Interviewer: How does a binder grip a long, exposed stripe of leucines and other oily side chains, edged with charged and polar groups? That is the problem posed by this helical site on a K-box domain-containing protein from Mesangiospermae.

The target sequence is: MPKTLEKYQKCSYAGPETALQNRESEQLKSSRSEYLKLKARVENLQRTQRNLLGEDLDSLDIKELEHLEKQLDSSLKHIRSTRTQHMVDQLTELQRKEQMFSEANKCLRRKLEESNQVIWQQAWEQGEPQQEVQHQLHGGNVFFHPLDGGTRGEPTLQIG

The starting design, a 63-residue minibinder with two helices, is: DDDDDDISEYLKIQYVNALRMSEYIDKKIEKAASGGDDSEEYFLLLRIKFILREMIRILEFLI

Modelled complex:
Amino acid sequence: MPKTLEKYQKCSYAGPETALQNRESEQLKSSRSEYLKLKARVENLQRTQRNLLGEDLDSLDIKELEHLEKQLDSSLKHIRSTRTQHMVDQLTELQRKEQMFSEANKCLRRKLEESNQVIWQQAWEQGEPQQEVQHQLHGGNVFFHPLDGGTRGEPTLQIG
Amino acid sequence: DDDDDDISEYLKIQYVNALRMSEYIDKKIEKAASGGDDSEEYFLLLRIKFILREMIRILEFLI
């Protein structure tokens, strides 16, 4: 018996005892249920295969072939569902990454705007220096505010 | 990780089984084509072959 079956049986059996872990219990329960359904379909396919190997395939008559067609068609539907779920999982992960990068970009934009406002406020309070507002040694070196005492003039990182 | 390996193992077993069934069905198709034949059985065998080919194609993507 595949070790996969043994492992998932343990997870199902342990499900009630892990119900006290509130935060992810419902997610794990749904994923285990879908996995167990797939396992059952795979085991049914294996049983169909073993039955065919126990019978001489050269002697299958048309009724037995019709039965085989129906069994295989049902199995194909489940395999297609497995592919669809795989693609959905990949899409969901890409959507999570897109949201993560989008939120990070918004945070960086806010920090740049806040830094720019501080720079303009400091320049205005010091009386407009005729010396250029210190453009830092070009922007690849922006610590937003490494220290308040720093004389950084320009925030530079814009990640788009 | 063990979970990923376990799922892949089930799919690999199903893939090998589908390949074996496809080989048997090919042999029956060859006999039906050369032995003069019952059209119903021949077309049924072709439908079974098509289903197996689709299963194999999808399983190759998943494993």
């Amino acid at each position: 018996m595949p070790k996969t079956l043994e492992k998932y049986q343990k997870c199902s059996y342990a499900g009630p005892e892990t119900a006290l872990q509130n935060r992810e219990s419902e997610q794990l329960k749904s994923s285990r249920s879908e996995y167990l359904k797939l396992k059952a379909r795979v085991e049914n396919l294996q049983r169909t295969q073993r039955n065919l190997l126990g019978e001489d395939l050269d002697s299958l008559d048309i009724k037995e072939l019709e039965h085989l067609e129906k069994q295989l068609d049902s199995s194909l539907k489940h395999i297609r569902s497995t592919r669809t779920q795989h693609m959905v999982d990949q899409l969901t992960e890409l959507q999570r990454k897109e949201q993560m990068f989008s939120e990070a970009n918004k945070c960086l934009r806010r920090k740049l705007e806040e830094s720019n406002q501080v720079i303009w406020q400091q320049a205005w309070e010091q009386g407009e220096p005729q010396q250029e507002v210190q453009h830092q040694l070009h922007g690849g070196n922006v610590f937003f505010h490494p220290l308040d005492g720093g004389t950084r003039g320009e925030p530079t990182l814009q990640i788009g | 990780d063990d979970d990923d390996d376990d799922i892949s193992e089930y799919l690999k077993i199903q893939y090998v089984n589908a390949l074996r069934m496809s080989e048997y069905i090919d042999k029956k198709i060859e006999k039906a084509a050369s032995g003069g034949d019952d059209s119903e059985e021949y077309f049924l065998l072709l439908r079974i072959k098509f289903i197996l080919r689709e299963m194999i194609r999808i399983l190759e993507f998943l494993i």

Designer: The structures and outcomes we discuss all come from a structural model, so they are plausible predictions that no measurement has confirmed.

Interviewer: Each mutant is compared with the working design, the best so far, and supersedes it only on a predicted gain. What does asparagine 17 to threonine do in the binder's first helix?

Designer: It gives a predicted gain and is kept. Asparagine rests against target Gln49, while threonine also reaches target Leu45 and Gln46. Its methyl and hydroxyl groups probably suit this partly oily, partly polar patch.

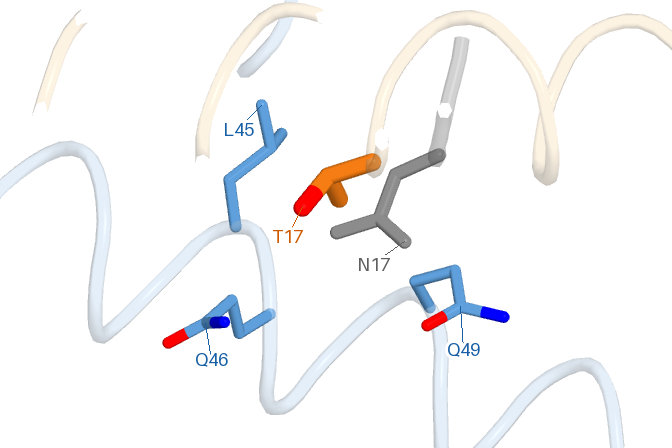
Asparagine 17 to threonine, with the old side chain gray, the new one orange, and target Leu45, Gln46 and Gln49 blue. Each close-up shows one of several predicted models, with close polar atoms joined by dashes; the description keeps to bonds found in a majority of the models.

Interviewer: And lysine 28 to serine, farther along that helix?

Designer: The prediction is essentially unchanged. Lysine hydrogen-bonds to the backbone of target Leu57 and touches target Leu60, whereas the short serine only grazes Leu57. Those contacts seem dispensable.

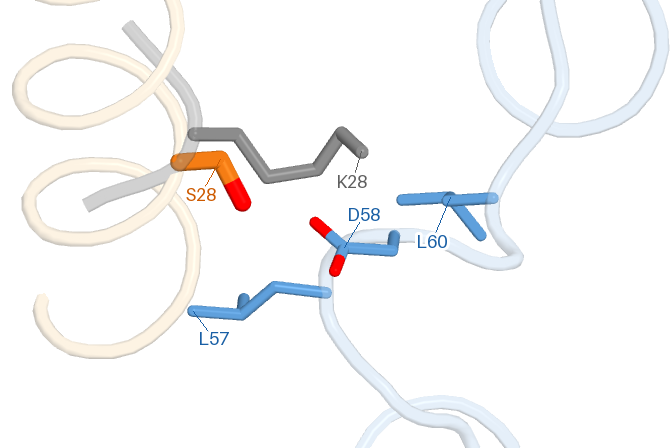
Lysine 28 to serine, with target Leu57, Asp58 and Leu60.

Interviewer: In the second helix, what about isoleucine 48 to tryptophan with arginine 57 to lysine?

Designer: That is a predicted loss. Isoleucine sits against target Leu65, Leu68 and Glu69. Tryptophan adds target Leu52, Leu57 and Leu72, but some first-helix contacts disappear, which suggests crowding. Lysine escapes the arginine's repulsion from target Arg83 without finding a partner.

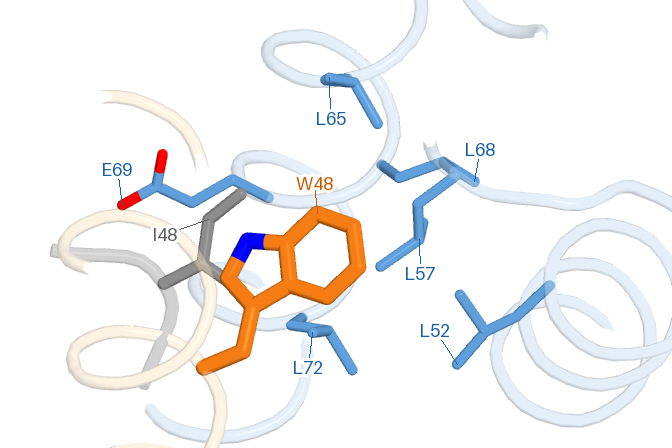
Isoleucine 48 to tryptophan, with target Leu52, Leu65, Leu68 and Leu72.

Interviewer: How does isoleucine 51 to valine fare alongside leucine 59 to glutamate?

Designer: The pair brings a predicted loss. Valine retains target Leu72, Asp73 and Leu76, while glutamate trades leucine's contact with target Ile79 for a salt bridge to target Arg83. A charge beside the oily stripe may be costly, though neither replacement is isolated.

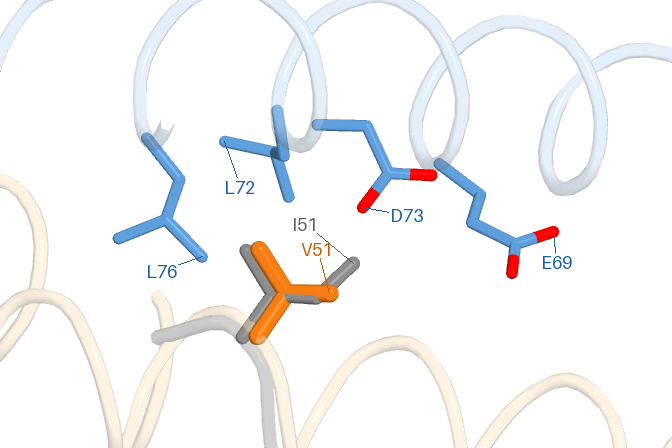
Isoleucine 51 to valine, with target Leu72, Asp73 and Leu76.

Interviewer: What about glutamate 41 to glutamine?

Designer: It makes no appreciable difference. Both side chains lean on target Leu65, so the charge appears unimportant here.

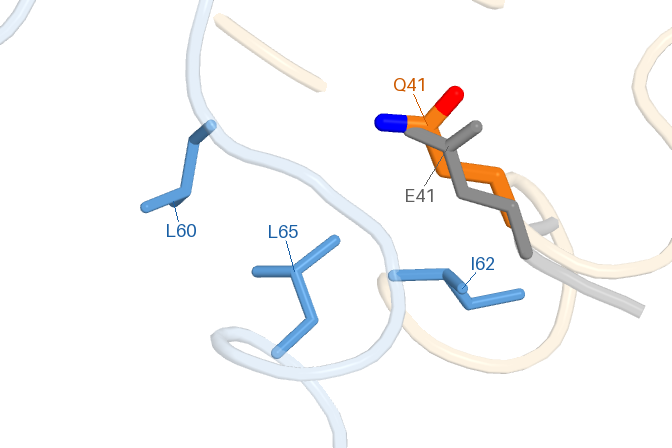
Glutamate 41 to glutamine, with target Leu60, Ile62 and Leu65.

Interviewer: Take one replacement in each helix: glutamine 14 to aspartate and isoleucine 51 to histidine.

Designer: A loss is predicted. The shorter aspartate gives up glutamine's hold on target Val42 and Ile79. Histidine hydrogen-bonds to target Glu69 but leaves target Leu76, and the binder shifts position. Poorer cover of the oily stripe at either place could be responsible.

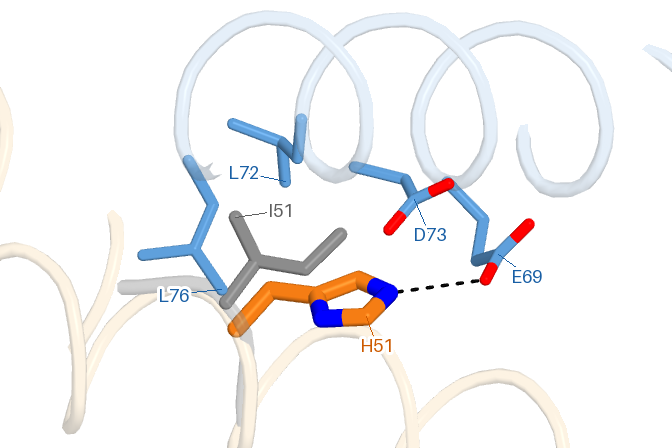
Isoleucine 51 to histidine, with target Glu69, Leu72, Asp73 and Leu76.

Interviewer: And tyrosine 10 to leucine with arginine 20 to asparagine, both in the first helix?

Designer: This mutant shows a predicted gain, so both replacements join Thr17 in the working design. Leucine meets target Tyr35, Leu38, Lys39 and Val42 just as tyrosine does, and asparagine keeps arginine's contact with target Gln49. The contacts do not explain the gain or say which replacement earns it.

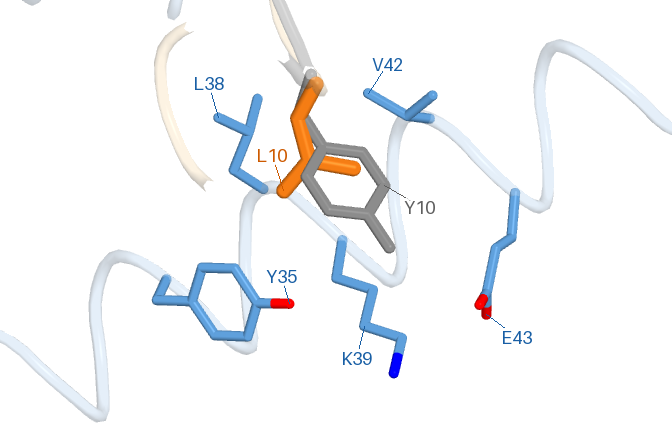
Tyrosine 10 to leucine, with target Tyr35, Leu38, Lys39 and Val42.

Interviewer: What happens with tyrosine 24 to glutamate plus isoleucine 48 to phenylalanine?

Designer: The predicted loss is large. Tyrosine covers target Leu52 and Leu57, whereas glutamate touches target Leu53 instead. Phenylalanine extends isoleucine's reach to target Leu52 and Leu72. A charge among leucines and extra bulk in the middle of the interface may both contribute.

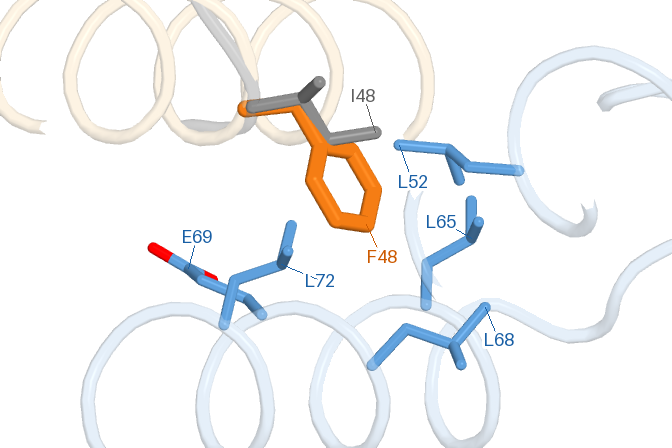
Isoleucine 48 to phenylalanine, the old binder overlaid on the new pose, with target Leu52, Leu65, Leu68 and Leu72.

Interviewer: How about isoleucine 7 to lysine with methionine 21 to isoleucine?

Designer: They leave the prediction level. Position 7 only brushes the target with either residue. At 21, isoleucine loses target Thr48 but keeps Leu45, Gln49 and Leu52, apparently preserving enough of methionine's role.

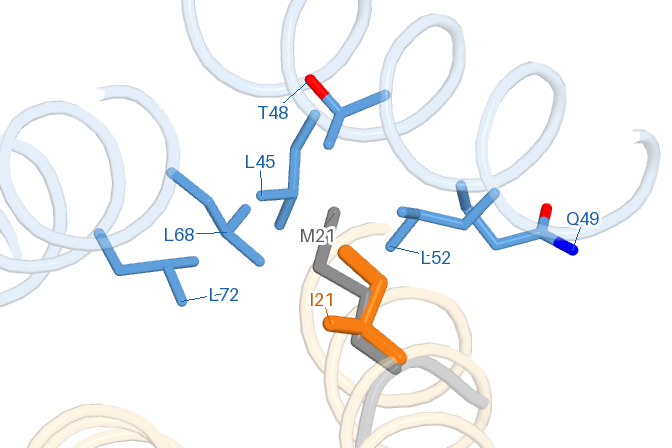
Methionine 21 to isoleucine, with target Leu45, Thr48, Gln49 and Leu52.

Interviewer: And leucine 10 to phenylalanine with glutamate 54 to aspartate?

Designer: Together they produce a predicted loss. Phenylalanine keeps leucine's partners, and aspartate retains both target Leu76 and the salt bridge to target Arg80. Binder Met21 slips off target Leu52, but the contacts offer no clear cause.

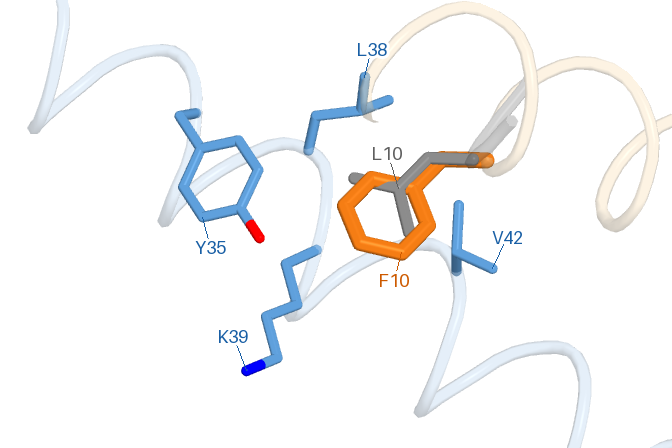
Leucine 10 to phenylalanine, with target Tyr35, Leu38, Lys39 and Val42.

Interviewer: What does methionine 55 to arginine do in the second helix?

Designer: It causes a large predicted loss on its own. Methionine nestles among target Leu72, Ser75, Leu76 and Ile79. Arginine keeps only a hydrogen bond to that serine, and distant binder Leu10 loses target Tyr35 and Leu38. The hydrogen bond probably cannot repay the cost of bringing a charge into an oily patch.

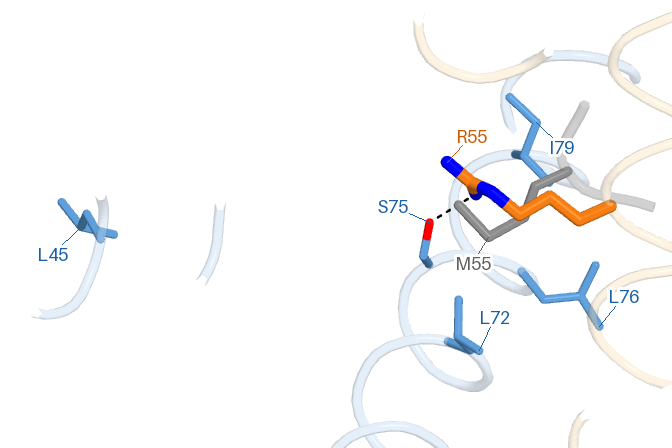
Methionine 55 to arginine, with target Leu72, Ser75, Leu76 and Ile79.

Interviewer: Consider methionine 21 to leucine with isoleucine 48 to tyrosine.

Designer: The result is a predicted loss. Leucine lets go of target Thr48 and Leu52. Tyrosine adds target Leu72 and a hydrogen bond to the backbone of target Leu65, yet binder Glu40 and Leu44 lose contacts nearby. The ring may again be too bulky, although it never appears without another replacement.

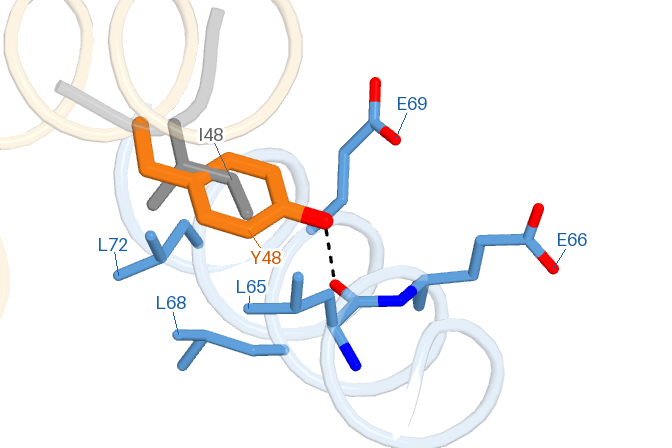
Isoleucine 48 to tyrosine, with target Leu65, Leu68, Glu69 and Leu72.

Interviewer: What of isoleucine 13 to glutamate with tyrosine 42 to phenylalanine?

Designer: Neither gain nor loss is predicted. Isoleucine touches target Val42 and Gln46, and glutamate's hydrogen bond to that glutamine may be a fair exchange. Binder position 42 has no lasting target contact with either ring.

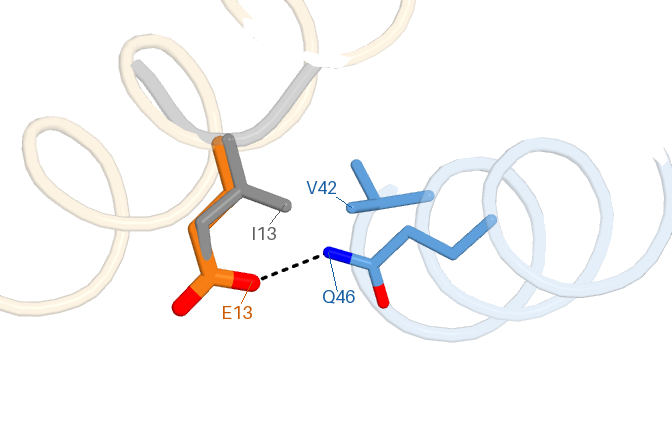
Isoleucine 13 to glutamate, with target Val42 and Gln46.

Interviewer: And methionine 55 to tryptophan with leucine 62 to aspartate?

Designer: A large predicted loss follows. Tryptophan keeps methionine's partners and adds target Leu45, but binder Gln14 and Ile58 lose target Ile79, as if the ring wedges them away. Aspartate forms a salt bridge with target Arg83 while surrendering leucine's contacts with target Thr82 and His86. Either replacement could do the damage.

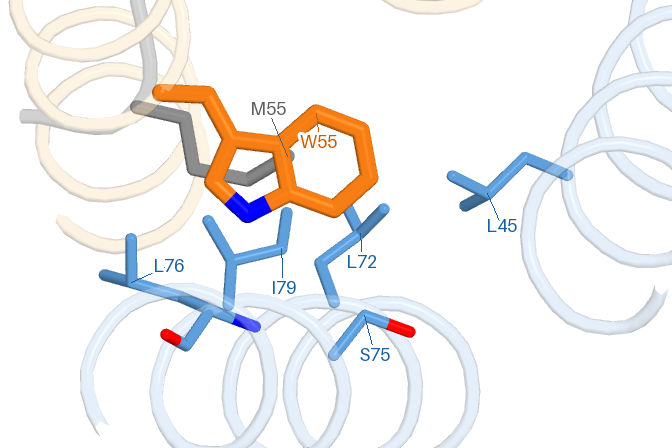
Methionine 55 to tryptophan, with target Leu45, Leu72, Leu76 and Ile79.

Interviewer: What if methionine 21 to isoleucine comes with glutamate 41 to leucine?

Designer: The prediction holds steady. Isoleucine again keeps target Leu45, Gln49 and Leu52. Where glutamate rests on target Leu65, leucine merely skims it and target Ile62, so its oily surface probably goes unused.

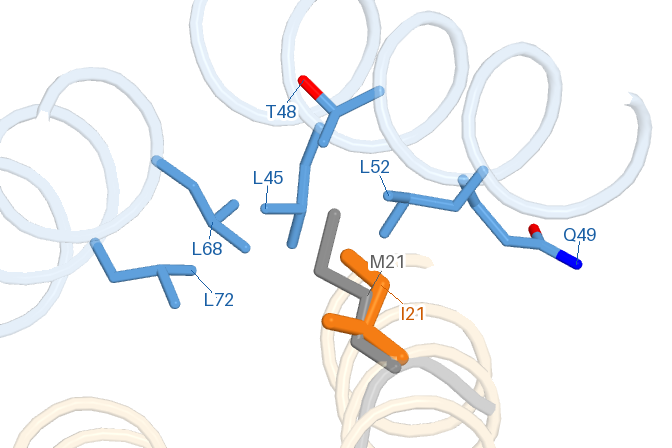
Methionine 21 to isoleucine, with target Leu45, Thr48, Gln49 and Leu52.

Interviewer: How do tyrosine 24 to phenylalanine and arginine 47 to histidine fare?

Designer: They come out about even with the working design. Phenylalanine still covers target Leu52 and Leu57 and adds Leu60, suggesting that the hydroxyl is optional. Histidine exchanges arginine's salt bridge to target Glu69 for a hydrogen bond.

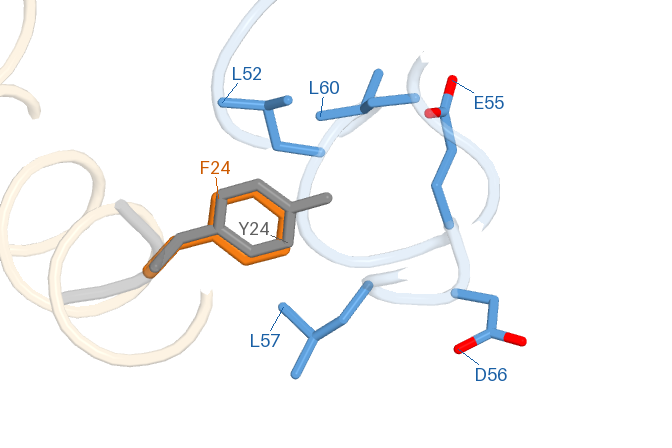
Tyrosine 24 to phenylalanine, with target Leu52, Leu57 and Leu60.

Interviewer: And aspartate 6 to glutamate with isoleucine 51 to lysine?

Designer: No real change is predicted. Either acid touches target Tyr35. Lysine keeps target Leu72 and Leu76, presumably through its carbon chain, while forming salt bridges with target Glu69 and Asp73. Oily contacts lost along the binder's first helix may offset those bridges.

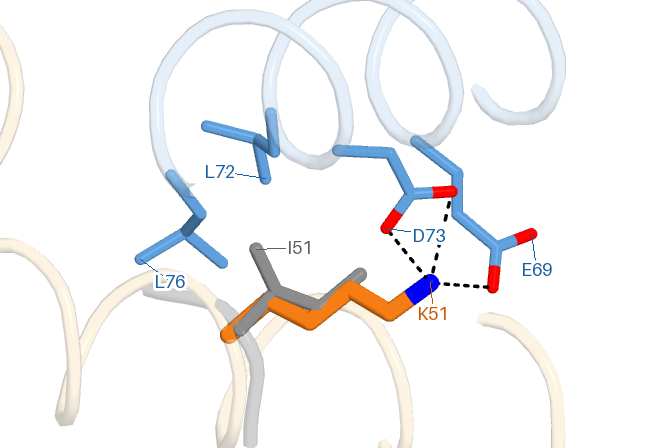
Isoleucine 51 to lysine, with target Glu69, Leu72, Asp73 and Leu76.

Interviewer: What about glutamate 54 to glutamine with arginine 57 to asparagine?

Designer: The outcome is much the same as the working design's. Glutamine stays on target Leu76 and turns the salt bridge to target Arg80 into a hydrogen bond. Asparagine removes a positive charge near target Arg83 and makes no lasting contact. These effects may be small, or may cancel.

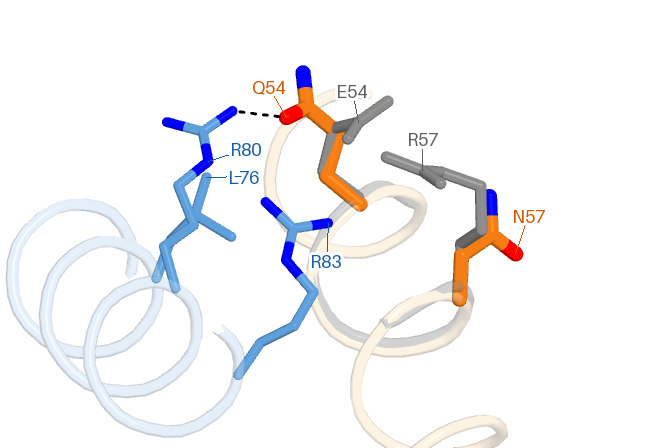
Glutamate 54 to glutamine and arginine 57 to asparagine, with target Leu76, Arg80 and Arg83.

Interviewer: Which design is best overall?

Designer: The one carrying asparagine 17 to threonine, tyrosine 10 to leucine and arginine 20 to asparagine. It is a predicted gain over the start, with a confidently modelled interface.

Its sequence is: DDDDDDISELLKIQYVTALNMSEYIDKKIEKAASGGDDSEEYFLLLRIKFILREMIRILEFLI

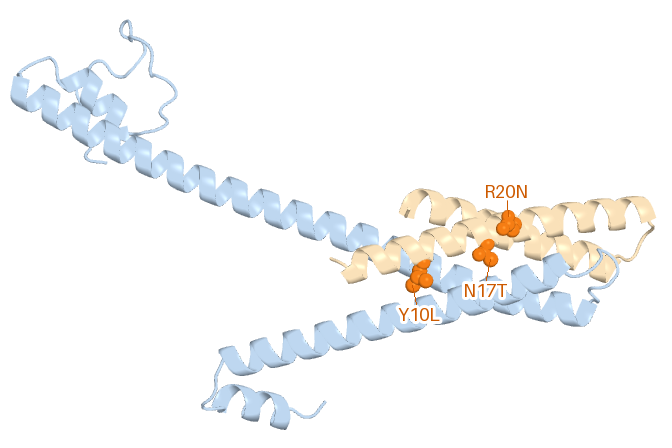
The final complex, with the target pale blue, the binder pale orange, and binder Leu10, Thr17 and Asn20 as orange spheres.

Interviewer: So what does this target want from a binder?

Designer: The predictions favor continuous, mostly nonpolar cover from both helices. On the first, they favor threonine at 17 against target Leu45 and Gln49, and Leu10 with Asn20 as a pair. Methionine or isoleucine serves at 21, and an aromatic ring at 24 covers target Leu52 and Leu57.

On the second helix, they favor moderately sized oily side chains: Ile48 against target Leu65 and Leu68, and most clearly Met55 among target Leu72, Leu76 and Ile79. Binder Ile51, Ile58, Leu59, Phe61 and Leu62 extend that surface, although lysine appears acceptable at 51. Charged binder positions such as 28, 41 and 47 tolerate change.

The predictions argue against arginine at 55 and, less certainly because the replacements come in pairs, against rings at 48 or 55 and acids at 14, 24, 59 or 62. An added salt bridge or hydrogen bond is not expected to make up for disturbing the oily core of the interface.